Edits to a Minibinder Against a Thioredoxin from Thioalkalivibrio

The target is a thioredoxin from Thioalkalivibrio, a member of a family of small redox proteins that work through a pair of cysteines. The sequence used may be one domain of the full protein.

Target sequence: MSQSSSADKPGASGDLPALDAGGFHHRLQEVPGAAVVLFTRRGCSACHAMGDALRRWQVEGDAPALFCVDAEVDTALVREFEVFHLPALFVFVDGEYHGPLQTPPRVPLLRQALQARLRLPPEEAP

The binder is a helical minibinder of 81 residues.

Starting design: NELGEEELERAVERMFEWKKENDPDFIGNRRGFYRFMRLMNRARSLEEKRRVFRRYFSFVPEEFEEAFLEKYFEVLRRVRR

Nothing here has been tested at the bench: the structures, and the effects attributed to each edit, are all computed by a prediction model.

In the starting model, the binder's main contact surface is a loop, residues 23 to 29, together with the helix that follows it. Binder Ile27 lies against target Val78, Val83, Phe84 and Leu86, and pairs backbone to backbone with Phe84. Binder Phe26, Phe33, Phe36 and Tyr56 also gather around Phe84, an exposed aromatic residue. At the edges the contacts are more polar: binder Arg31 and Arg35 form salt bridges with target Glu82, and Arg55 forms one with Glu123. A second loop, around binder Phe57 to Phe59, reaches target His85 and Pro104.

The first variant is D23Y/R55K/S58D, with edits in the first loop, the third helix and the second loop. It ranks far worse than the starting design, which remains the baseline. Asp23 hydrogen-bonds to target His85, Arg55 meets Pro100 and Glu123, and Ser58 makes only slight contacts. The model cannot place the variant with confidence, so its new contacts cannot be read. Losing the acidic group beside His85 may contribute, but the three edits cannot be separated.

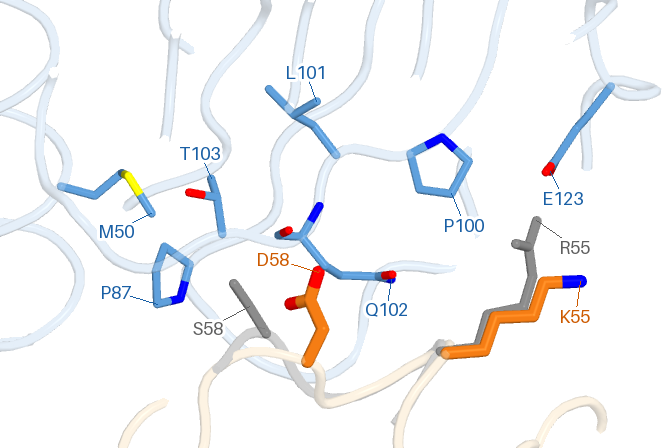
D23Y/R55K/S58D, showing positions 55 and 58 near target Pro100, Gln102 and Glu123, with the old side chains gray, the new ones orange and the target's residues blue; the variant is laid onto the earlier pose. Here and below, any dashes link polar atoms that lie close in one sampled model; a bond that most other predictions lack is treated as absent in the text.

The next variant is F33M, in the second helix. It ranks better and becomes the baseline. Phe33 and Met33 both rest against target Phe84, so one nonpolar side chain replaces another. Elsewhere, binder Asp25 gains a salt bridge with Arg41 and Gly28 gains a backbone pairing with Phe84, while Asn29 loses contacts with Val83 and Phe84. The direct contact does not explain the gain.

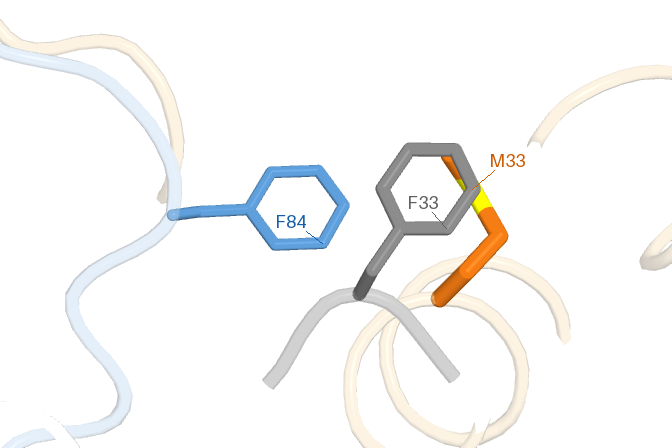
F33M beside target Phe84.

G28W places the largest side chain where the first loop has none. The edit is predicted to be very harmful, and the baseline stands. Trp28 does lie against target Phe84, but Gly28's backbone pairing with that residue disappears, as do Asp25's backbone pairing with Leu86 and its salt bridge with Arg41. The lost loop hydrogen bonds may outweigh the new aromatic contact.

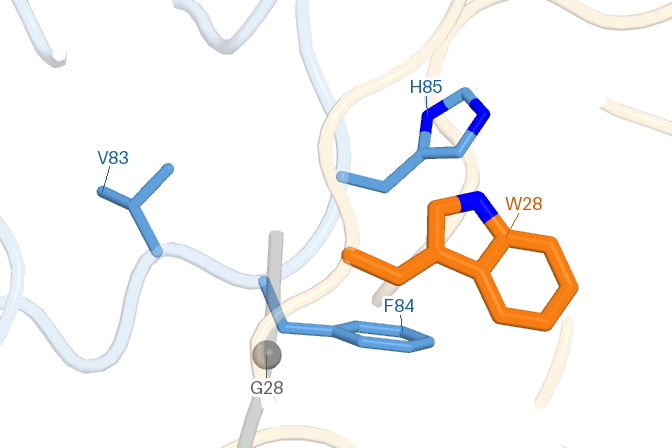
G28W near target Val83, Phe84 and His85.

Y34F removes a hydroxyl from the second helix. It ranks worse and is not kept. Neither Tyr34 nor Phe34 has a steady target contact, so any effect is indirect. Binder Asn29 gains hydrogen bonds to the backbone of Val78 and Val83, while the salt bridges of Asp25 and Arg55 are lost. These mixed shifts do not account for the result.

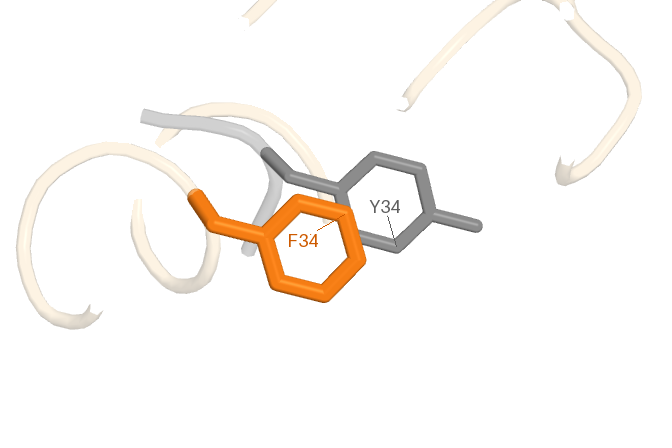
Y34F, with no target residue close enough to be drawn.

I27W enlarges the residue at the center of the first loop's contact. It is predicted to be very harmful, and the baseline is unchanged. Ile27 touches target Val78, Val83, Phe84 and Leu86, but the model finds no reliable placement for the tryptophan version. Trp is much bulkier than Ile, and probably too large for this spot.

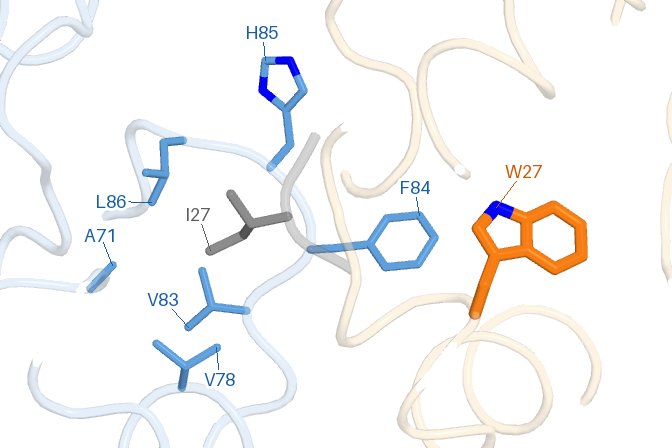
I27W near target Val78, Val83, Phe84 and Leu86, with the variant laid onto the earlier pose.

R35Y/R55N/Y56M changes one residue in the second helix and two in the third. It ranks far worse, so the baseline stays. Before the edits, Arg35 forms a salt bridge with target Glu82, Arg55 forms one with Glu123, and Tyr56 hydrogen-bonds to Glu82 while lying against Phe84. The variant's pose is too uncertain to show what replaces them. Giving up Arg35's positive charge opposite Glu82 is a plausible cost, though no single edit can be blamed.

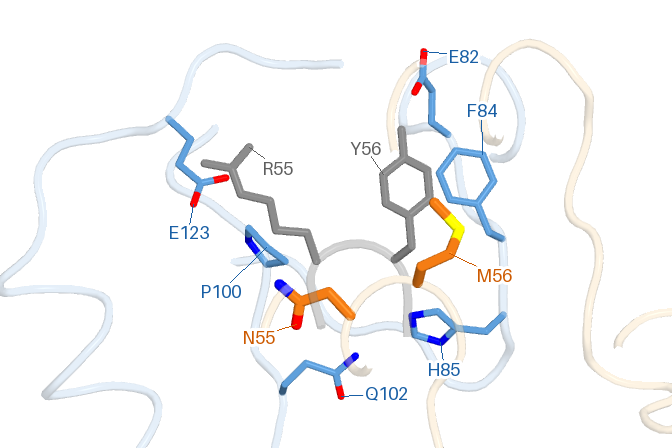
R35Y/R55N/Y56M, showing positions 55 and 56 near target Glu82, Phe84 and Glu123.

F59G strips the side chain from a phenylalanine in the second loop. The edit is predicted to be harmful and is dropped. Phe59 covers target Met50, Thr103, Pro104 and Pro105; Gly59 keeps only a slight touch on Thr103. With no side chain, glycine probably leaves this nonpolar patch uncovered. Arg55's salt bridge with Glu123 is lost as well.

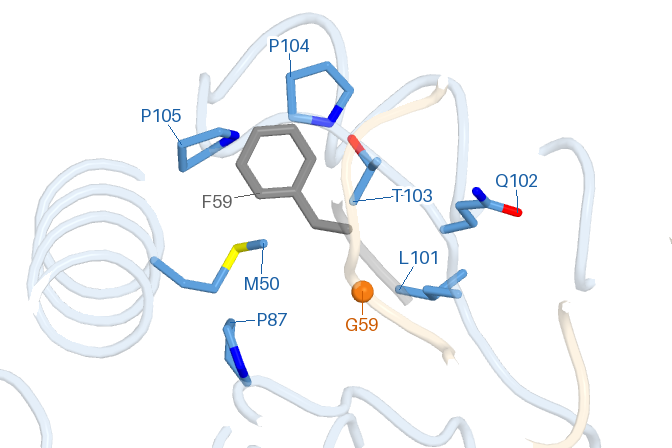
F59G near target Met50, Thr103, Pro104 and Pro105.

I27F returns to the center of the first loop with a smaller aromatic than tryptophan. It too ranks far worse, leaving the baseline in place. Again the model offers no trustworthy pose, so the fate of Ile27's contacts with Val78, Val83, Phe84 and Leu86 is unknown. Phe is still larger than Ile, which fits the idea that bulk is the difficulty here.

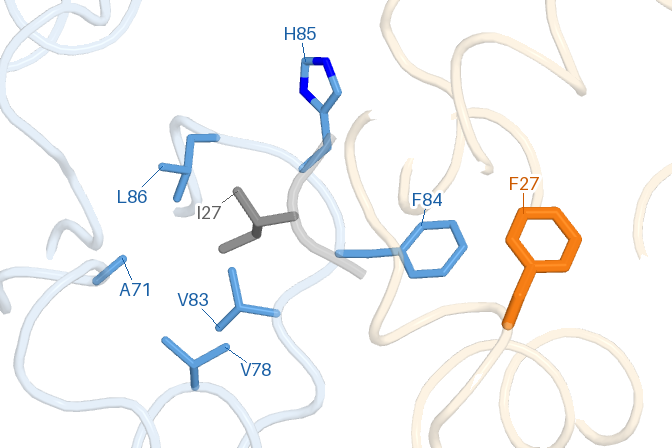
I27F near target Val78, Val83, Phe84 and Leu86, with the variant laid onto the earlier pose.

D25N neutralizes an acidic residue in the first loop. It ranks worse, and the baseline holds. Asp25 has a salt bridge with target Arg41, contact with His85 and a backbone pairing with Leu86; Asn25 keeps only the pairing. An uncharged side chain cannot form that salt bridge, which may be part of the cost, even though binder Asn29 and Arg55 gain contacts.

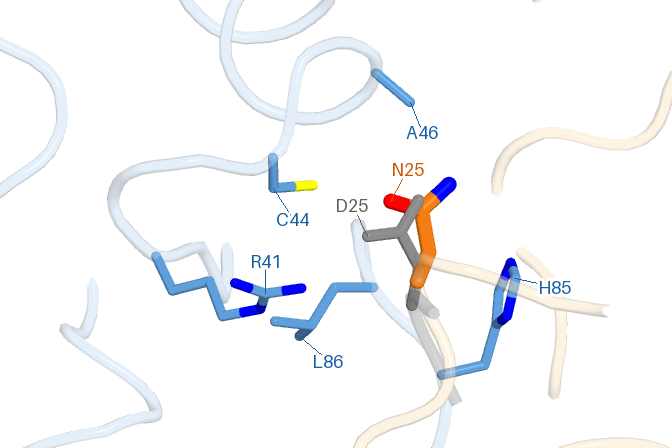
D25N near target Arg41, His85 and Leu86.

K19M/M33F/Y34F alters the first helix, restores the original Phe33 and brings back the Phe34 edit. This variant ranks far better and becomes the baseline. Phe33 rests against target Phe84 just as Met33 does, and positions 19 and 34 have no steady target contact before or after. Asn29 gains contacts with Val78, Val83 and Phe84, while Asp25 loses its salt bridge with Arg41. The contacts do not explain so large a gain, and it belongs to the combination rather than to any one edit.

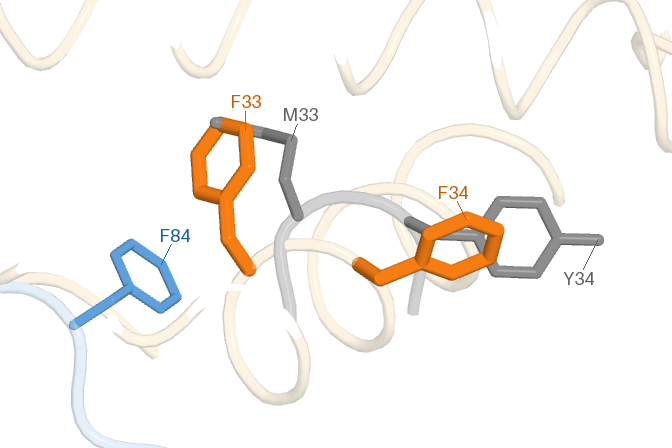
K19M/M33F/Y34F, showing positions 33 and 34 near target Phe84.

R55N, in the third helix, is now tried alone. It is predicted to be harmless, ranking about level with the baseline, which is retained. Arg55 lies against target Pro100 and forms a salt bridge with Glu123; Asn55 keeps the first contact and loses the second. The salt bridge therefore seems to add little here.

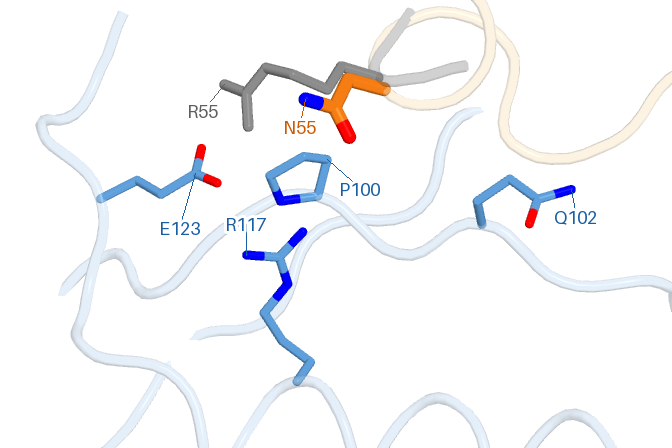
R55N near target Pro100 and Glu123.

G28W is tried again, now on the changed baseline. This time it is predicted to be helpful, and it is carried forward. Gly28 no longer has a steady target contact to lose, and Trp28 makes none. Asp25 gains contact with Leu86, while Ile27 and Asn29 each lose a contact with a valine. The absence of a hydrogen bond to sacrifice may explain why the edit is tolerated, but not why it helps.

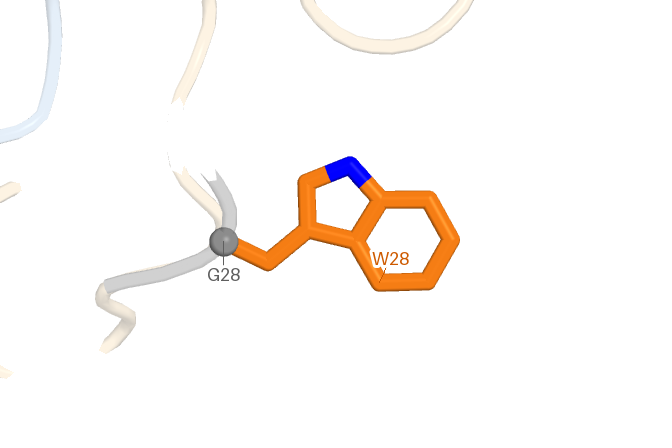
G28W on the changed baseline, with no target residue close enough to be drawn.

F36W/F57Y/S58F changes the second helix and the second loop. It ranks far worse, and the baseline stays. Trp36 still meets target Phe84, but Tyr57 keeps His85 and loses Phe84. Ser58 gives up hydrogen bonds to the backbone of Leu89 and Leu101 and a backbone pairing with Thr103; Phe58 instead lies against Gln102 and Thr103. Phenylalanine has no hydroxyl to replace serine's side-chain bonds, a likely cost, though the edits came together.

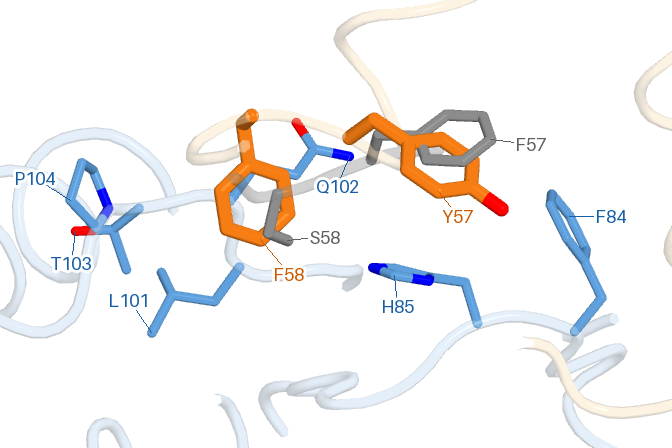
F36W/F57Y/S58F, showing positions 57 and 58 near target Phe84, His85, Gln102 and Thr103, with the old binder laid onto the new pose.

F57N replaces an aromatic in the second loop with a small polar residue. It is predicted to be very harmful and is not adopted. Phe57 sits against target Phe84 and His85, whereas Asn57 only grazes them. Asparagine probably offers too little nonpolar surface here. Tyr56 also loses its hydrogen bond to Glu82.

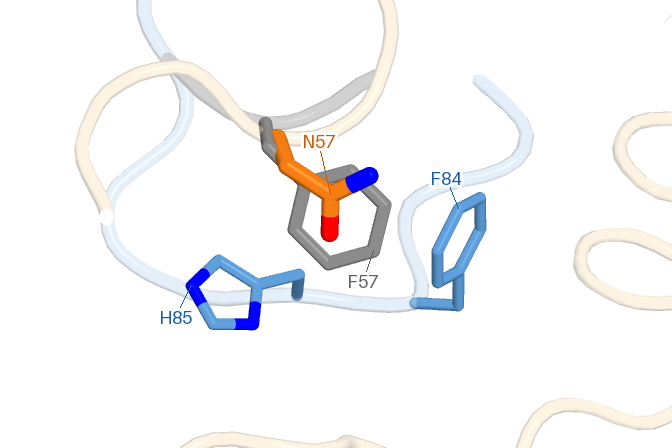
F57N near target Phe84 and His85.

I27T trades isoleucine for a smaller, more polar residue. It ranks far worse, and the baseline remains. Yet Thr27 keeps the backbone pairing with target Phe84, still touches Phe84 and Leu86, and adds contact with Val83, including a hydrogen bond to its backbone. The likeliest cost is reduced nonpolar character, which the added hydrogen bond does not appear to repay.

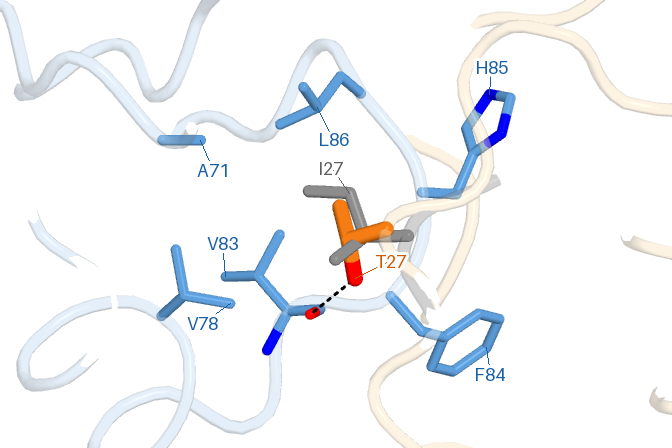
I27T near target Val83, Phe84 and Leu86.

R55L puts a nonpolar side chain at a position that has already accepted asparagine. The edit is predicted to be very harmful and goes no further. Arg55 touches target Pro100 and forms a salt bridge with Glu123, although it also sits near the like-charged Arg117. Leu55 loses both contacts and gains a backbone hydrogen bond to Gln102. Since Asn55 is tolerated without the salt bridge, the loss of polarity may matter more than the loss of charge.

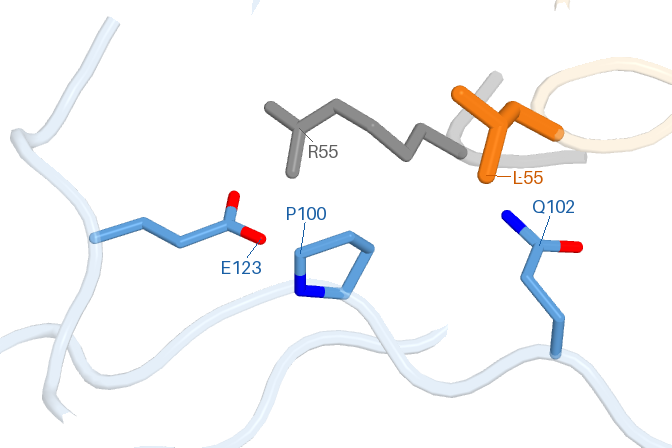
R55L near target Pro100, Gln102 and Glu123.

M19N makes the first helix more polar at a position away from the target. It ranks worse and is set aside. Neither residue has a steady target contact, yet binder Ser58 loses its hydrogen bonds to Leu89, Leu101 and Thr103. The contacts do not show how the two positions are linked.

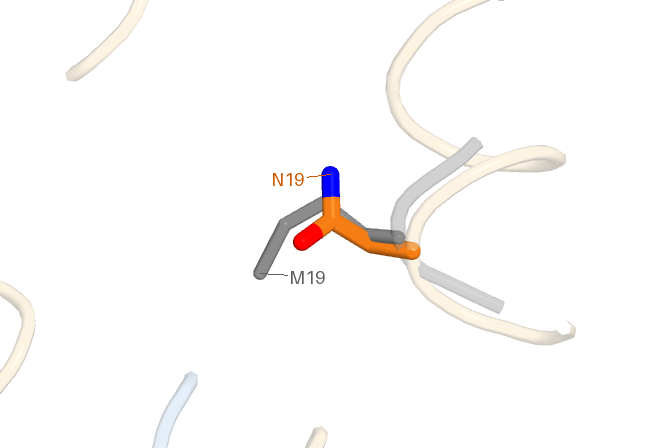
M19N, with no target residue close enough to be drawn.

N29G/F57Y/F59Q changes both contact loops. It ranks far worse, and the baseline is kept. Asn29 hydrogen-bonds to the backbone of target Val83, Phe57 meets Phe84 and His85, and Phe59 covers Thr103, Pro104 and Pro105. The variant has no dependable pose. Glycine lacks the side chain that makes Asn29's bond, one possible cost among three inseparable edits.

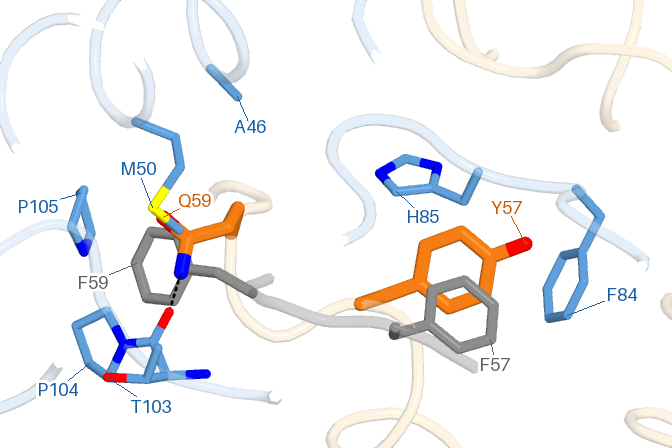
N29G/F57Y/F59Q, showing positions 57 and 59 near target Phe84, His85, Pro104 and Pro105.

D25E lengthens the acidic side chain in the first loop. It is predicted to be harmless, about equal to the baseline, and is not carried forward. Glu25 keeps the contacts with target Cys44 and Leu86, including the backbone pairing, and adds a salt bridge with Arg41. Preserving the negative charge probably makes this a mild exchange, but the extra salt bridge brings no clear gain.

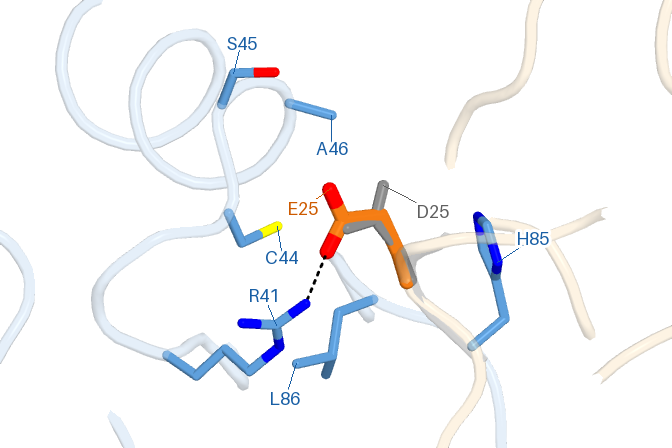
D25E near target Arg41, Cys44 and Leu86.

The best design overall is therefore the baseline that carries K19M, G28W and Y34F, with Phe33 as in the starting design. It is predicted to rank far better than the start.

Final design: NELGEEELERAVERMFEWMKENDPDFIWNRRGFFRFMRLMNRARSLEEKRRVFRRYFSFVPEEFEEAFLEKYFEVLRRVRR

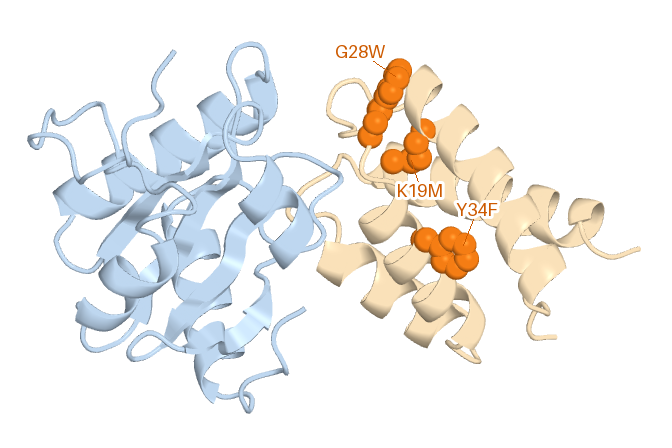
The whole final complex, with the target pale blue, the binder pale orange and the side chains that differ from the start as orange spheres.

What this thioredoxin wants, as far as the predictions go, is a nonpolar center with polar edges. Target Phe84 is the hub. Binder position 27 favors isoleucine: Trp, Phe and Thr all rank far worse, so both bulk and added polarity are best avoided. Position 33 accepts Phe or Met. Position 57 favors Phe; Asn alone is very harmful, and Tyr fails only in company, so its own effect is unknown. Position 59 favors a large nonpolar side chain over target Thr103, Pro104 and Pro105, since Gly ranks worse and Gln appears only in a failed combination.

At the edges, position 25 favors an acid, Asp or Glu, over neutral Asn. Position 55 takes Arg or Asn but not Leu. Keeping Asp23, Asn29, Arg35, Tyr56 and Ser58 is the cautious choice, because their replacements fail only alongside other edits. Away from the target, Met19 is favored over Asn, while the benefit of Met over the original Lys is not isolated. Positions 28 and 34 depend on their surroundings: Trp28 is harmful on one baseline and helpful on another, and Phe34 is harmful alone but part of a much better combination. Such edits are worth trying again when the rest of the design changes.